Changes to an antibody Fv modelled against a Ramlibacter tautomerase family protein

Target: MPYVRIELPPVVSKEAAHRIGDAVHEAMVETIAVPPDDKFQLITQHPAGAIVCTPEYLGVKHTERALFIQIFLAPGRTLQQKRALYAMVARDVARAADVSPSDVLISLVETLRENWSFGDGIAHYTL

Starting Fv, with heavy (HC) and light (LC) chains each numbered sequentially: VH: QVQLVQSGAEVKKPGSSVKVSCKASGGTISGRHVSWVRQAPGQGLEWMGWILPIGSSTNYAQKFQGRVIITADESSNTAYMELNSLKSEDTAVYYCAKTTKILLPDGRYDYPRALAIWGQGTMVTVSS VL: DIVLTQTPLSLPVSLGDQASISCRSSQSLLDSNGNSYLHWYLQKPGQSPKLLIYKASNRFSGVPDRFSGSGSGTDFTLKISRVEAEDLGVYFCSQVQYNHPYTFGAGTKLELK

All structures and binding outcomes described here were computed, not measured.

The starting Fv was the initial reference. The first design combined HC S56L, T58S and R113Y. HC S56 had made a backbone hydrogen bond to target Q80, which HC T58 grazed, and HC R113 had hydrogen-bonded to the backbone of target V29 and V34. Predicted affinity decreased sharply, and the changes were dropped. The complex could not be modelled reliably, leaving the cause unknown.

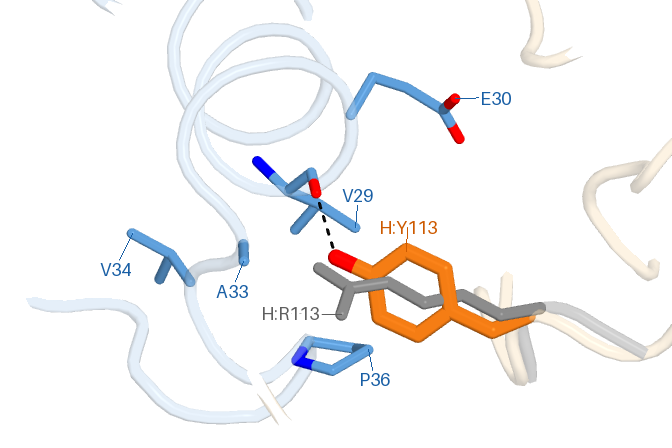
HC R113Y near target V29, V34 and P36, with the old side chain gray, the new one orange and target residues blue. Here and below, any dashes link polar atoms that lie close in one sampled model; only those that persist from model to model count as bonds in the text.

HC S57L replaced a CDR-H2 serine that rested against target Q80. Predicted affinity increased, and this design became the reference. The leucine reached target T31, Q80, Q81 and A84, probably burying nonpolar surface that serine was too small to cover.

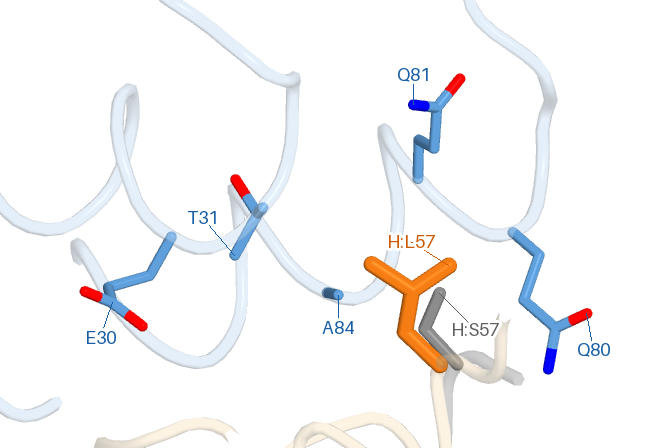
HC S57L beside target T31, Q80, Q81 and A84.

Next came HC T99R with LC N33Y and H100F. HC T99 had only brushed target E30, LC N33 lay against target D37, and LC H100 had no stable contact. The combination was predicted to boost binding and became the reference. HC R99 formed a salt bridge with E30, while LC Y33 covered D37 and D38 and hydrogen-bonded to D38. LC F100 made no lasting contact. Both new interactions suited this acidic surface, but their contributions were not separated.

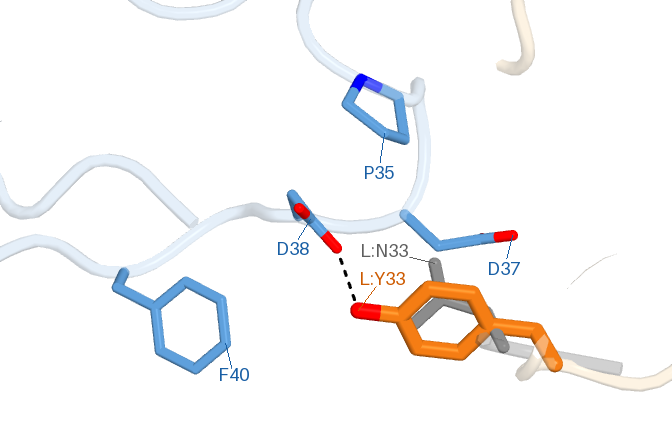
LC N33Y beside target D37 and D38.

HC S30D and LC Y33L altered a serine at the edge of target R91 and the tyrosine covering target D37 and D38. Predicted affinity was much lower, so the reference stood. HC D30 gained a salt bridge and a backbone hydrogen bond with R91, but LC L33 touched only D37. Losing the D38 interaction may have outweighed the new charge pair.

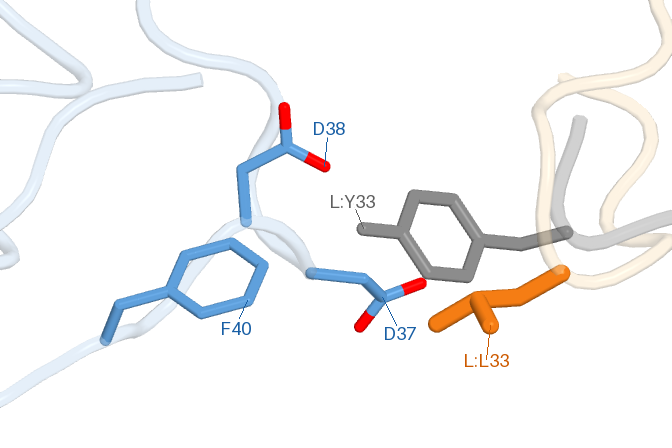
LC Y33L beside target D37 and D38.

Another design carried HC I29F, H33N and R113L. HC I29 had no persistent contact, HC H33 lay against and hydrogen-bonded to target E30, and HC R113 bonded to the target backbone at V29 and V34. Predicted affinity was essentially unchanged, and none was kept. HC F29 stayed out of the interface, HC N33 still hydrogen-bonded to E30, and HC L113 settled against target P36, perhaps offsetting the lost backbone bonds.

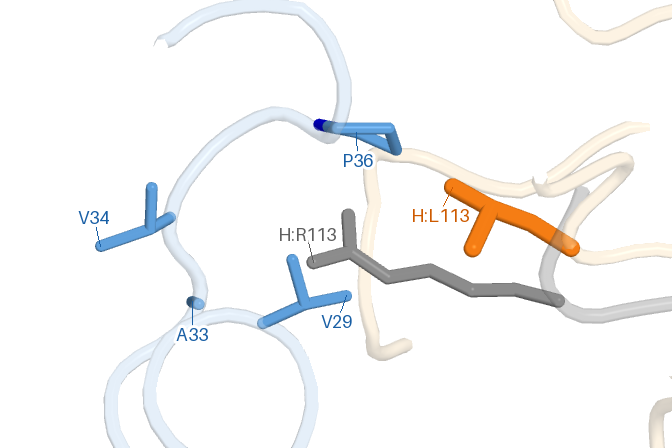
HC R113L near target V29, V34 and P36.

HC L52Y and LC N35R replaced a leucine touching target T31 and an asparagine hydrogen-bonded to target D37. The pair was predicted to diminish binding greatly and was discarded. HC Y52 contacted target E30, T31 and M88, and LC R35 formed a salt bridge with D37, but HC Y111 lost its hydrogen bond to target E26. The larger side chains may have disturbed the surrounding fit.

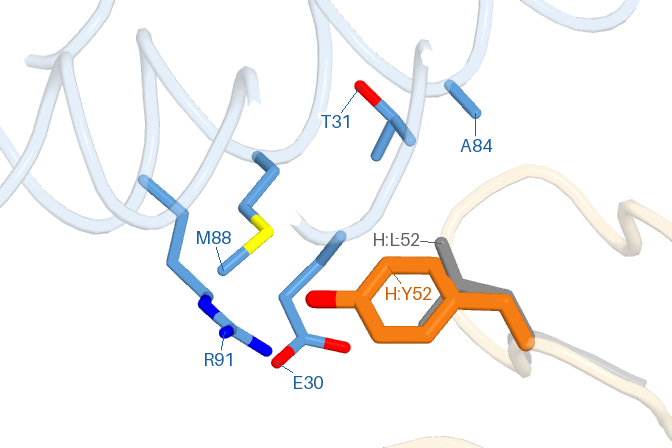
HC L52Y among target E30, T31 and M88.

HC G31D added an acid where glycine had skimmed target E30, M88 and R91. Predicted affinity decreased, and the reference was retained. The binder shifted, and the aspartate formed a salt bridge with target R95 while lying near the like-charged D92. HC R32 lost its salt bridge to target E26, and HC H33 its hydrogen bonds to E30, probably costing more than the new contacts supplied.

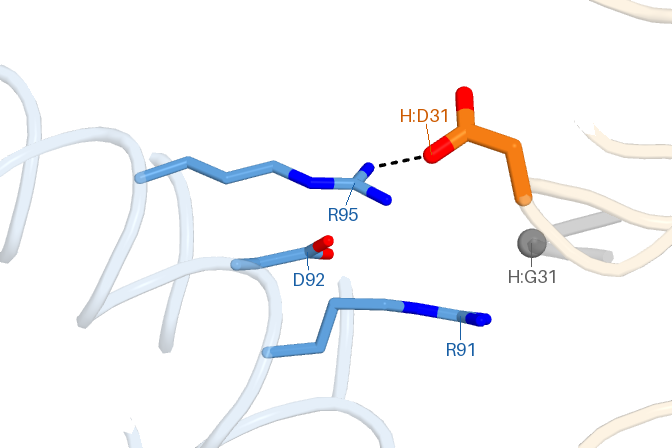
HC G31D near target R91, D92 and R95.

HC I54K, D110M and R113Y were tested together. HC I54 had nestled against target A87, M88 and R91, HC D110 had grazed target P36, and HC R113 had bonded to the target backbone. Predicted affinity was far lower, and all were dropped. HC K54 kept only R91, placing like charges together, a plausible penalty. HC M110 had no stable contact, HC Y113 lay against target V29 and P36, and the bond from HC Y111 to target E26 disappeared.

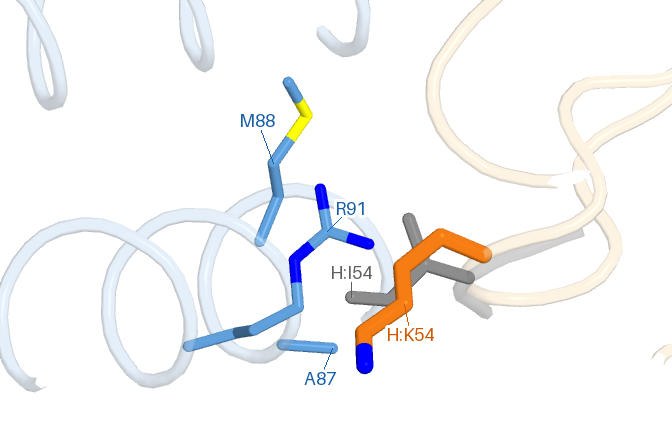
HC I54K beside target A87, M88 and R91.

The next design combined HC R99K and Y111D with LC Y33R. HC R99 had paired with target E30, HC Y111 had covered target E26, V29 and P36 and hydrogen-bonded to E26, and LC Y33 had covered target D37 and D38. A large decrease in predicted affinity left the reference in place. HC K99 preserved the salt bridge and LC R33 formed one with D37, but HC D111 lost the ring's contacts and sat near E30. Lost aromatic packing and repulsion between acids were likely contributors.

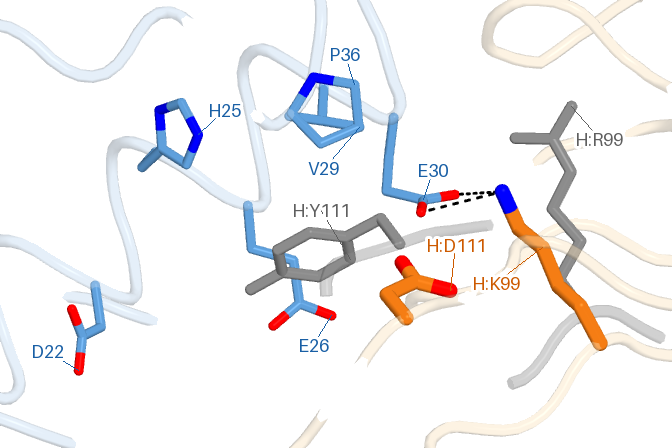
HC Y111D and R99K near target E26, V29, E30 and P36.

HC L52H changed only the leucine touching target T31. Predicted affinity decreased steeply, and the histidine was not kept. It reached target E30, T31 and M88, but HC H33 loosened its hold on E30, and HC Y111 lost its bond to target E26. As with tyrosine, a rigid ring here seemed to unsettle other contacts.

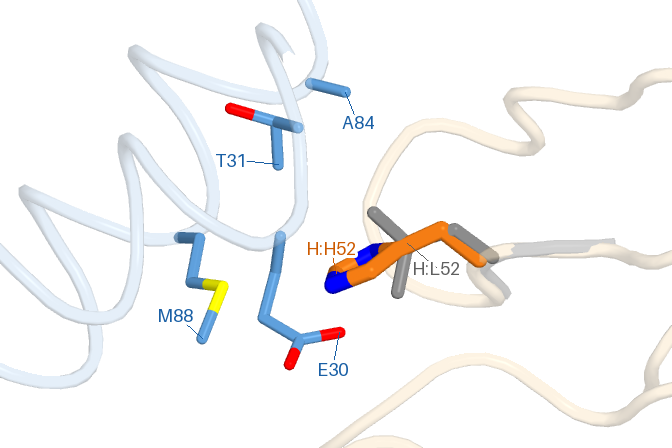
HC L52H among target E30, T31 and M88.

HC H33N, this time alone, replaced the histidine hydrogen-bonded to target E30. Predicted affinity stayed about level, so the reference remained. The asparagine scarcely reached E30, but HC L52 now lay against that residue and the HC S30 backbone bonded to target R91. These adjustments may have compensated.

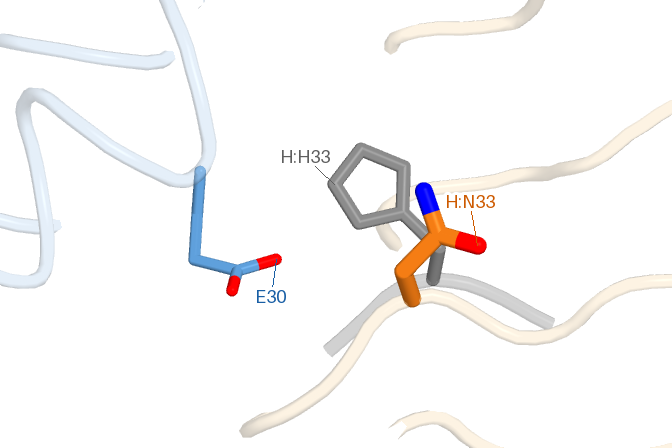
HC H33N beside target E30.

HC R32N, L52A and T58H replaced an arginine salt-bridged to target E26 and E30, the leucine on target T31, and a threonine grazing target Q80. Predicted affinity was lower, and the design was set aside. HC N32 touched E30 without a charge pair, HC A52 lost contact, and HC H58 remained peripheral. HC Y111 and R113 also lost their hydrogen bonds to the target. Reduced charge pairing and packing could each have contributed.

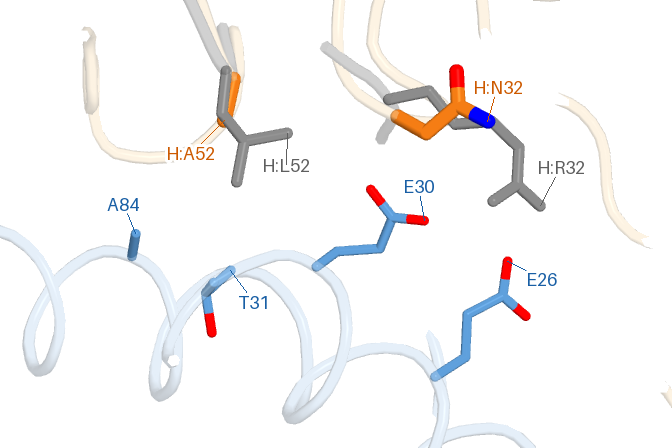
HC R32N and L52A near target E26, E30 and T31.

LC Y98L replaced a CDR-L3 tyrosine that, in the reference, only brushed target A33. Predicted affinity hardly moved, and the change was not adopted. Leucine lay against target A33 and P35, suggesting that either side chain suited this nonpolar patch.

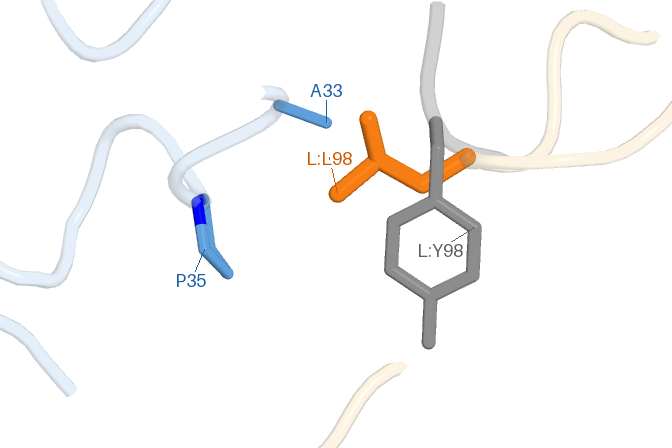
LC Y98L beside target A33 and P35.

HC I54L and LC Y33R altered the isoleucine on target A87, M88 and R91 and the tyrosine on target D37 and D38. Together they were predicted to diminish binding severely, and neither was kept. HC L54 retained the same partners, while LC R33 formed a salt bridge with D38 and bonded to the D37 backbone. HC Y111 again lost its bond to target E26. Charge pairing may have been a poor substitute for the tyrosine ring, although an effect of leucine's different branching could not be excluded.

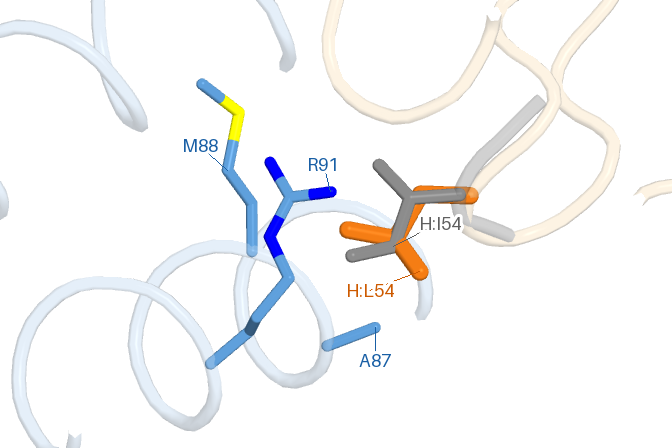
HC I54L beside target A87, M88 and R91.

HC G31D was then paired with HC R113L, replacing the glycine near target E30, M88 and R91 and the arginine bonded to the backbone of target V29 and V34. Predicted affinity was higher, and this design became the reference. HC L113 rested on target P36, HC D31 only grazed M88 and R91, and the backbones of HC S30 and H33 gained hydrogen bonds to R91 and E30, respectively. G31D alone had lowered predicted affinity and R113L had appeared in a neutral design, so the gain seemed to depend on their combination. The contacts did not explain why.

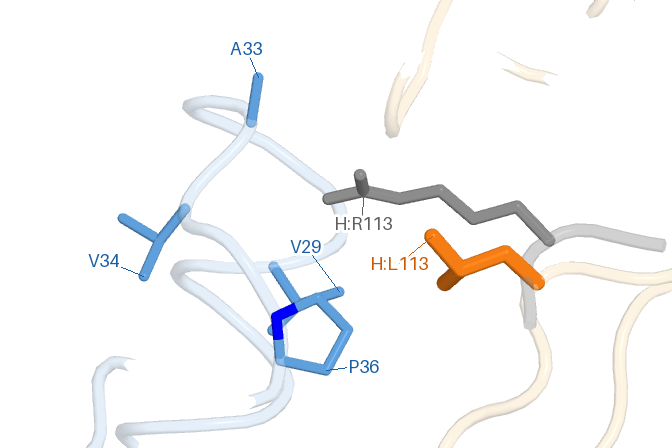
HC R113L near target V29, V34 and P36.

This last design was the best overall, with a confidently modelled interface and a predicted affinity far higher than at the start. It carried HC G31D, S57L, T99R and R113L, and LC N33Y and H100F.

Final Fv: VH: QVQLVQSGAEVKKPGSSVKVSCKASGGTISDRHVSWVRQAPGQGLEWMGWILPIGSLTNYAQKFQGRVIITADESSNTAYMELNSLKSEDTAVYYCAKRTKILLPDGRYDYPLALAIWGQGTMVTVSS VL: DIVLTQTPLSLPVSLGDQASISCRSSQSLLDSYGNSYLHWYLQKPGQSPKLLIYKASNRFSGVPDRFSGSGSGTDFTLKISRVEAEDLGVYFCSQVQYNFPYTFGAGTKLELK

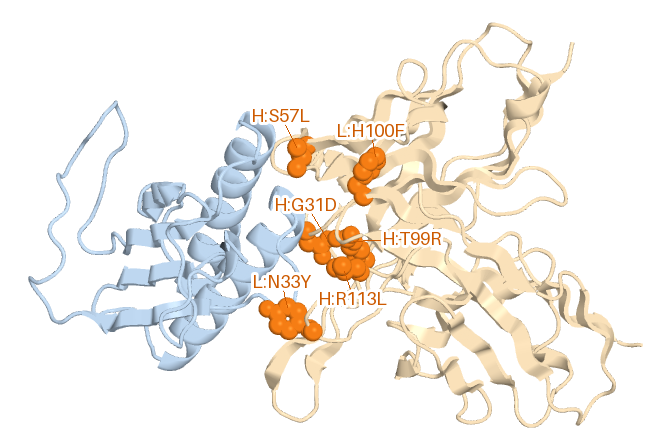
The final complex, with the target pale blue, the binder pale orange and side chains differing from the start shown as orange spheres.

Overall, the predictions favored basic residues at HC 99 and 101 facing target E30 and E26, with HC Y111 covering E26 and P36. Every design that lost that tyrosine's hydrogen bond to E26 had lower predicted affinity. Aliphatic side chains at HC 52, 54 and 57 suited target T31 and the helix spanning Q80 to R91, and leucine at HC 113 suited P36 when accompanied by HC D31. Target D37 and D38 were best met by the hydrogen-bonding LC Y33 and N35, although neither position was varied alone. HC 33 tolerated asparagine and LC 98 leucine. The predictions argued against rings at HC 52 and, less directly, against placing lysine beside target R91, putting an acid at HC 111, or trading LC Y33 for a salt bridge.